# Designing a minibinder against an actinomycete thioesterase superfamily protein

Target sequence: MSDPTSAPPDDARLHERIATSFERQGLMAHLGARLTHVSPGRVHLELTARPELSQQHGHVHGGAIATLADTAGGYAALTLLPDDREVLTTGFTIDFLAPAGRRLEAVASVLKHGRTLTVCRIDVLAHGDDSTRLIAAAQQTLISTTAPGSDAAQH

Starting binder sequence: NLEEYYYNTFLPQLEEIVRVLLNFEGGFDGLSVEEIAEKIFDLLKDDFGPDEYNEELLEEIEENVEKILKEQ

Computed backbone of the complex, before any changes:
Amino acid sequence: MSDPTSAPPDDARLHERIATSFERQGLMAHLGARLTHVSPGRVHLELTARPELSQQHGHVHGGAIATLADTAGGYAALTLLPDDREVLTTGFTIDFLAPAGRRLEAVASVLKHGRTLTVCRIDVLAHGDDSTRLIAAAQQTLISTTAPGSDAAQH
Amino acid sequence: NLEEYYYNTFLPQLEEIVRVLLNFEGGFDGLSVEEIAEKIFDLLKDDFGPDEYNEELLEEIEENVEKILKEQ
Repeated sequence: MSDPTSAPPDDARLHERIATSFERQGLMAHLGARLTHVSPGRVHLELTARPELSQQHGHVHGGAIATLADTAGGYAALTLLPDDREVLTTGFTIDFLAPAGRRLEAVASVLKHGRTLTVCRIDVLAHGDDSTRLIAAAQQTLISTTAPGSDAAQH
Repeated sequence: NLEEYYYNTFLPQLEEIVRVLLNFEGGFDGLSVEEIAEKIFDLLKDDFGPDEYNEELLEEIEENVEKILKEQ
């Protein structure tokens, strides 16, 4: 056992596993997304709006919001799986509830997990100086598979 | 709450779950529809409670396997 008796190294090892995978994602780098929290069954990603992410009226494009949510949910599911498993999304629904702000956070939590199936809830929050607003909510179903060598699954 | 997720979330997606497993899990080459359905059923054994993990689920999986393979 390499972890100390206080158990924080399990979260640190988990964070490193997720961060390593996250850093390989060209799309997350393109969006400027940041991994800000990892714990069992929970992942947060943050995104600061840029003009390159805008839709035709200057707000962050719904596609970027959806991509952020999808990625956060996939990693939340992965935190509960053995290192030799991949996740693939089979179902994803998102409701856009309010205009996006400049500082966005996707908060993904596992609602249910089994050997093969995982369901996540993802809330996308816009953070202002004095306020936080829920701007999108998503639910995601993911399947764990045993595929050799690929991290190309929807993370 | 487990029964609610089974009927409201997993069952409506059963066809897509079967499709993803057929396409990405592997190990189905040369198997009959029934053998494939049994392997997929086994992959799901720890995802449901005993009231949901039963012969009716296996039959629904088999119907979906047959449907999907006919598309190919």

All structures and binding outcomes described here come from computational prediction rather than measurement.

## Trial 1: Y5V/F10V

In the binder's first helix, Y5 rests against target K112 and F10 against target L117. Replacing both with valine is predicted to be tolerated, and the starting design remains the running best.

V5 only grazes target L111 and Q139, while V10 still reaches L117. Binder F48 loses its contact with L117, but binder L2 and Y6 now meet target L111 and K112, and binder T9 hydrogen-bonds to target Q139. These neighbors may make up for the missing rings.

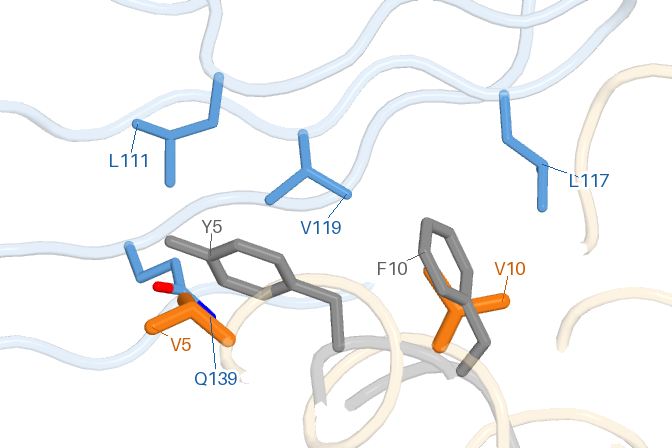
Y5V/F10V near target L111, L117, V119 and Q139, with the old binder overlaid on the new pose, old side chains in gray, new ones in orange and target residues in blue. Here and below, any dashes link polar atoms that lie close in one sampled model; the description keeps to bonds found in a majority of the models.

## Trial 2: E16R/L43K

Binder E16, in the first helix, brushes target T90, and L43, in the second, hydrogen-bonds through its backbone to target T116. With both made positively charged, predicted binding is weaker than for the running best.

The variant has no reliable pose, so its contacts cannot be read. Added positive charge may be unwelcome at a site containing target K112 and R115, but either mutation could be responsible.

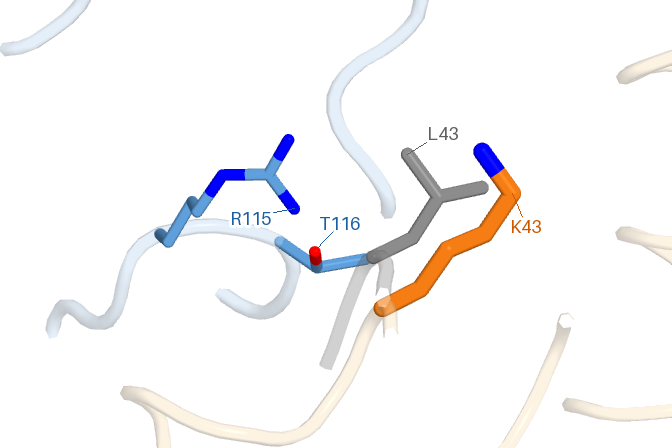
L43K beside target R115 and T116.

## Trial 3: L44R

L44, in the binder's second helix, lies against target T116 and L117. The change to arginine is disfavored by the calculation and is dropped.

Again the binder cannot be placed with confidence. Leucine offers a nonpolar surface to the target's L117, whereas arginine brings a charge that is costly to bury, here close to target R115. This position probably needs a hydrophobic side chain.

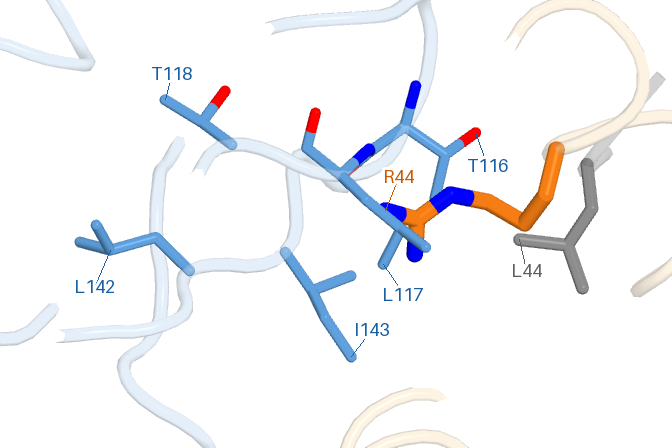
L44R, with the variant overlaid on the earlier design's pose, near target T116, L117, T118, L142 and I143.

## Trial 4: L21I

Binder L21 sits in the first helix, against target I143. Exchanging it for its isomer, isoleucine, leaves predicted binding about the same, so the running best stands.

I21 makes only a glancing contact with I143. Elsewhere, binder I17 reaches target T90 and binder D47 forms a salt bridge with target K112. Keeping the size and nonpolar character of the side chain appears to be enough here.

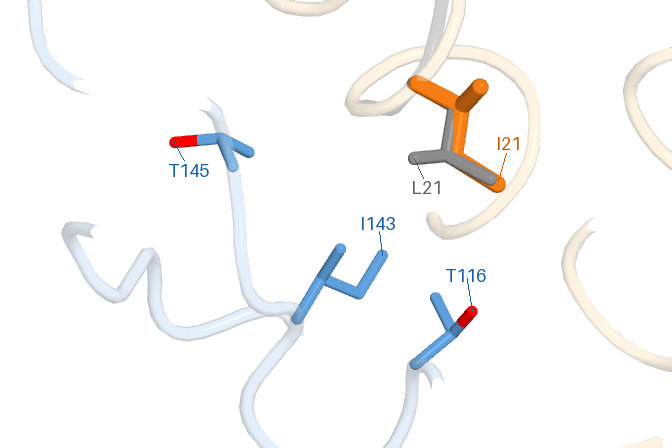
L21I near target T116, I143 and T145.

## Trial 5: Q13N/D46G

Q13, in the binder's first helix, both presses against and hydrogen-bonds to target T141. D46, in the second helix, skims target G114 and R115. Shortening both residues is predicted to be damaging, and neither mutation is kept.

No dependable pose emerges. Asparagine retains the amide of glutamine but may be too short to reach T141. Glycine tends to destabilize helices, and it also removes a negative charge near R115. The trial cannot separate these possibilities.

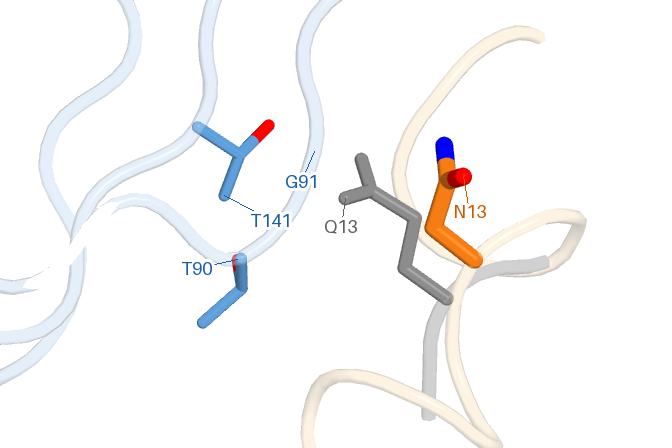
Q13N with target T90, G91 and T141.

## Trial 6: Y5E/F24V

Toward opposite ends of the binder's first helix, Y5 contacts target K112 and F24 contacts target L88. The calculation neither favors nor disfavors replacing them with glutamate and valine, and the starting design is retained.

E5 finds no stable partner, while V24 touches target L88 and T145. Binder F48 again loses target L117. Neither aromatic ring seems essential in this design.

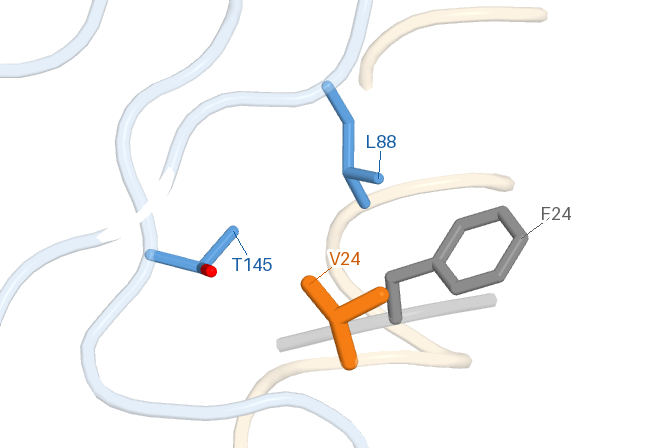
F24V beside target L88 and T145.

## Trial 7: F24N/L43M

These mutations replace binder F24, which leans on target L88, and binder L43, whose backbone bonds to target T116. The pair is predicted to be advantageous, and the variant becomes the running best.

N24 lies against target T145 and makes a backbone hydrogen bond with target T146, while M43 preserves the bond to T116. Binder Y5 leaves target K112 to hydrogen-bond with target T141. Target T90 gains a hydrogen bond from binder Q13 and a contact with binder I17. A small polar residue may suit the threonine-rich end of this strand, although methionine could also contribute.

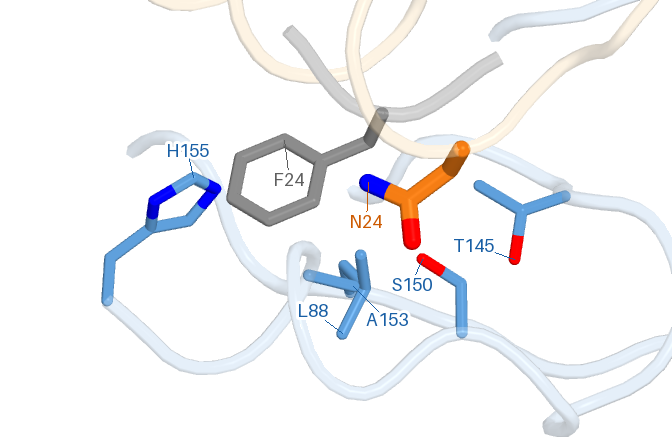
F24N among target L88, T145, S150, A153 and H155.

## Trial 8: E16R/M43Q

In the running best, binder E16 rests on target T90 and M43 holds the backbone bond to target T116. With arginine and glutamine in their places, predicted binding is much weaker, and both are discarded.

The model yields no trustworthy pose. E16R also appears in trial 2, which casts suspicion on it. However, both trials also put a polar side chain at position 43, so loss of hydrophobic character there is an equally possible cause.

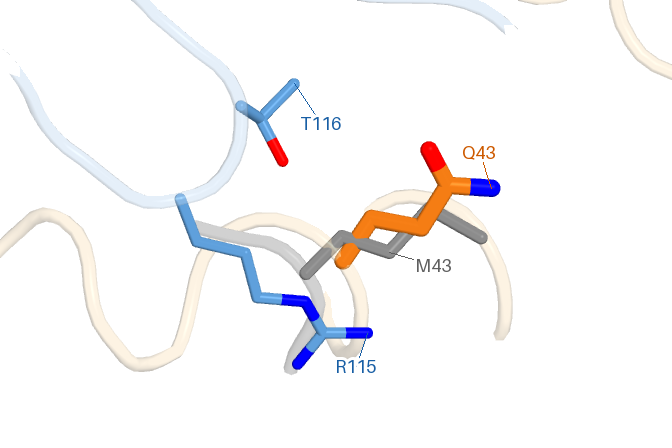
M43Q next to target R115 and T116.

## Trial 9: L21W

Binder L21 now makes only light contact with target T116 and I143. Tryptophan at this position is strongly disfavored by the calculation, leaving the running best unchanged.

The variant does not settle into a confident pose. Since isoleucine is tolerated here, size is the likely problem: the large indole ring may not fit between the helix and the target. A light contact does not necessarily mean that there is room to fill.

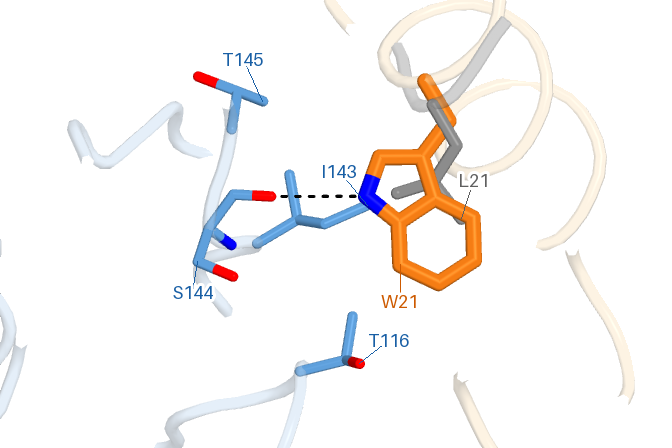
L21W near target T116, I143, S144 and T145.

## Trial 10: L2E/F10Y

Early in the binder's first helix, L2 touches target K112 and F10 touches target L117. Changing them to glutamate and tyrosine is predicted to be highly advantageous. This variant, which also carries F24N/L43M, is the new running best.

E2 forms a salt bridge with K112, and Y10 spreads across target K112, L117 and V119. Binder Y5 returns to K112, giving up its bond to target T141, and binder T9 bonds to target Q139. Binder I17 loses target T90, and binder D47 loses a backbone bond to K112. Both charge pairing and broader aromatic packing plausibly help, but their shares are unknown.

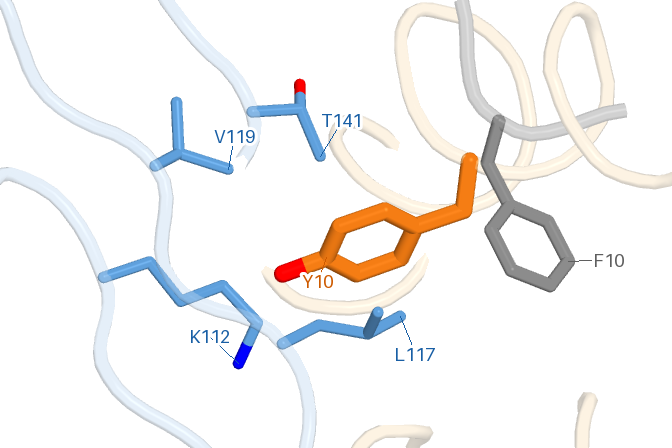
F10Y with target K112, L117, V119 and T141.

## Trial 11: Y10E/N24V

Binder Y10 covers target K112, L117 and V119, while N24 now touches target L88 and T145. Substituting glutamate and valine makes predicted binding far weaker, so the running best is kept.

V24 retains both neighbors, but E10 has no lasting contact and the binder shifts. Binder E2 and Y5 lose their hold on K112, Y5 also leaves V119, and binder Y7 moves onto target R121 and A138. Valine is tolerated at position 24 in trial 6, so the likelier cause is a charge facing the nonpolar L117 and V119, though this is not tested alone.

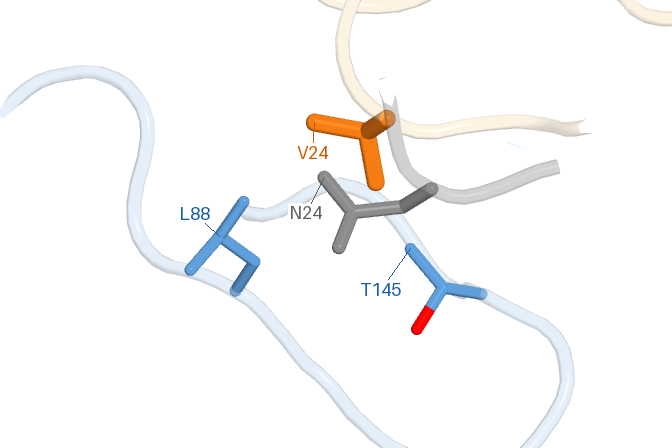
N24V beside target L88 and T145.

## Trial 12: E16D/V20F

Along the binder's first helix, E16 grazes target T90, and V20 nestles among target L88, T90 and I143. Shortening the first and enlarging the second is predicted to be severely damaging, and the pair is set aside.

D16 has no consistent partner. F20 touches the same residues as valine, but binder N24 loses target T145 and binder E25 loses a hydrogen bond to target T146. The ring may prop this end of the helix away from the target, and aspartate, a poorer helix former than glutamate, may add to the cost.

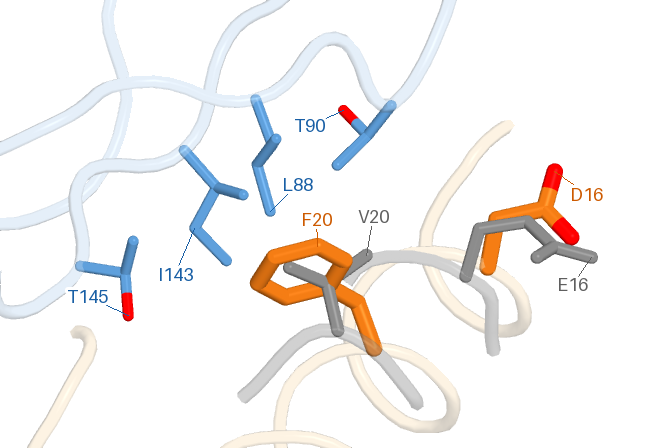
E16D/V20F near target L88, T90, I143 and T145.

## Trial 13: I17V

I17, midway along the binder's first helix, contacts target L117 and I143. Valine is just one carbon smaller, yet predicted binding is weaker and isoleucine stays.

V17 keeps both partners, while the hydrogen bond from binder T9 to target Q139 disappears. The contacts alone do not explain the result well. The smaller side chain may simply fill the hydrophobic space less snugly.

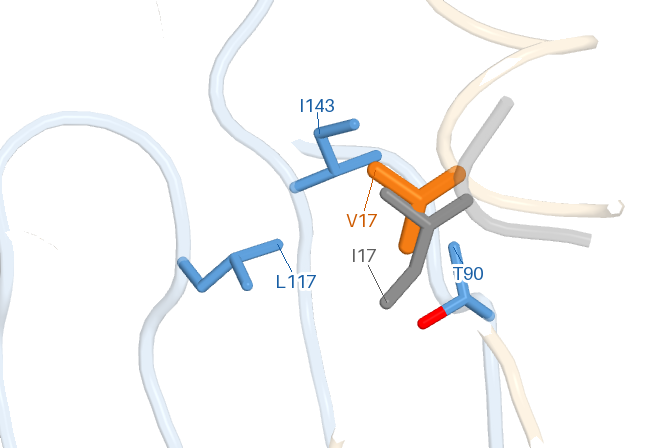
I17V with target T90, L117 and I143.

## Trial 14: E2F/E16L

Binder E2 makes the salt bridge to target K112, and E16 lies at the fringe of target T90. The calculation strongly disfavors making both hydrophobic, and the running best holds.

F2 finds no steady contact, although L16 rests on T90 and binder D42 gains a salt bridge with target R115. Binder Y5 loses target K112 and V119, and binder T9 loses target Q139. The start of the helix appears to loosen, though the loss of E16 may matter too.

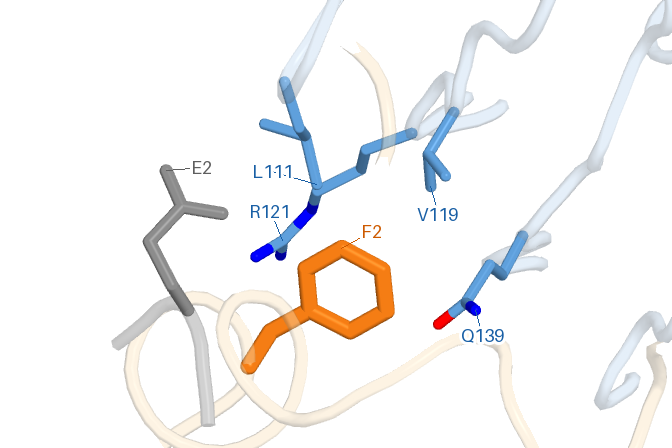
E2F near target L111, V119, R121 and Q139, with the old binder overlaid on the new pose.

## Trial 15: G26P

G26, in the loop after the binder's first helix, lightly touches target A153. Proline is predicted to be tolerated, with no clear gain, so it is not adopted.

P26 makes no persistent contact with the target. This peripheral position probably contributes little to the interface.

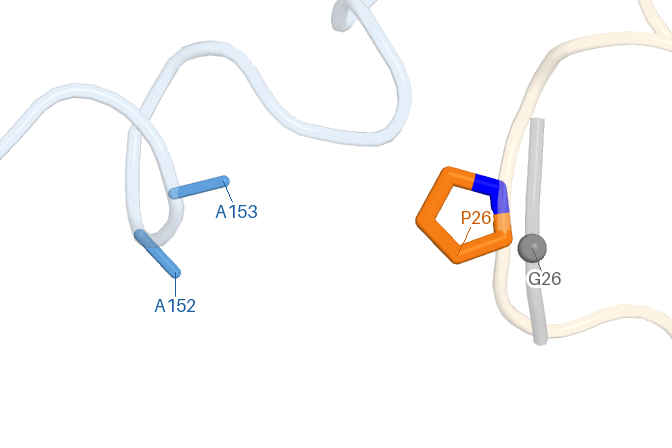
G26P near target A152 and A153.

## Trial 16: T9L

T9, in the binder's first helix, hydrogen-bonds to target Q139. With leucine in its place, predicted binding is stronger, and the mutation joins the running best.

L9 lies against target V119. Binder Y5 takes over the bond to Q139, and binder Y6 replaces it on target K112 and V119. The salt bridge from binder E2 to K112 is lost, so it is evidently dispensable in this design. Leucine likely helps by covering a nonpolar patch, and it also suits a helix better than threonine does.

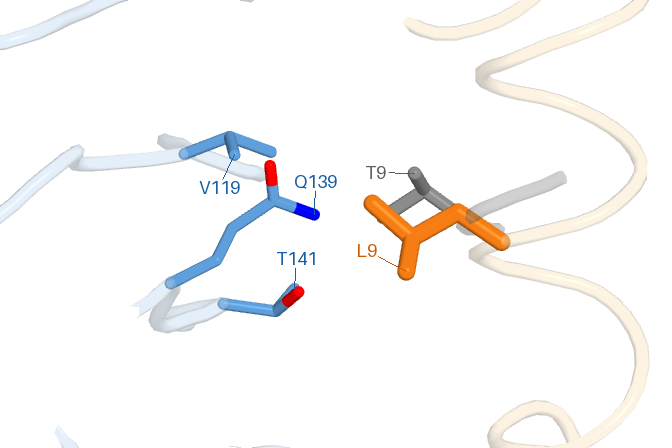
T9L with target V119, Q139 and T141.

## The resulting design

The best design overall carries L2E/T9L/F10Y/F24N/L43M. Its interface is modeled with confidence, and its predicted binding is far stronger than that of the starting design.

Final binder sequence: NEEEYYYNLYLPQLEEIVRVLLNNEGGFDGLSVEEIAEKIFDMLKDDFGPDEYNEELLEEIEENVEKILKEQ

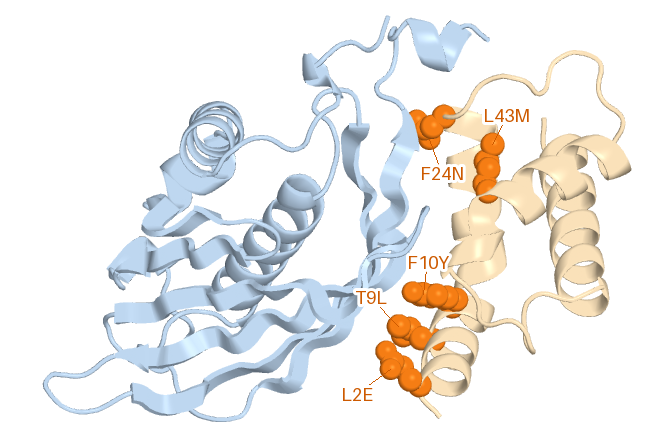
The final complex, with the target in pale blue, the binder in pale orange and side chains that differ from the start as orange spheres.

## What this target wants from a binder

The predictions favor a helix that lays well-fitted hydrophobic side chains across the target's strands. Binder Y6, L9 and Y10 cover target V119 and its neighbors K112 and L117. Further along, binder I17, V20 and L21 gather around target I143, while L44 in the second helix meets target T116 and L117. Leucine is favored over threonine at position 9, and isoleucine over valine at 17.

Polar contacts frame this core, although their individual worth is not isolated. Binder Q13 bonds to target T90, G91 and T141, and binder Y5 to target Q139. Binder N24 rests on target T145, and E25 pairs with target R85 and T146. Binder M43 and D47 grip the target's G114 to L117 segment through hydrogen bonds involving backbone atoms.

The calculations disfavor tryptophan at binder position 21 and arginine at 44. Paired mutations also suggest avoiding bulk at 20, negative charge at 10, a shorter side chain at 13, polar residues at 43 and replacement of E16. Overall, the predictions favor nonpolar residues of the right size in the center, with neutral polar or acidic groups facing the target's threonines and basic residues.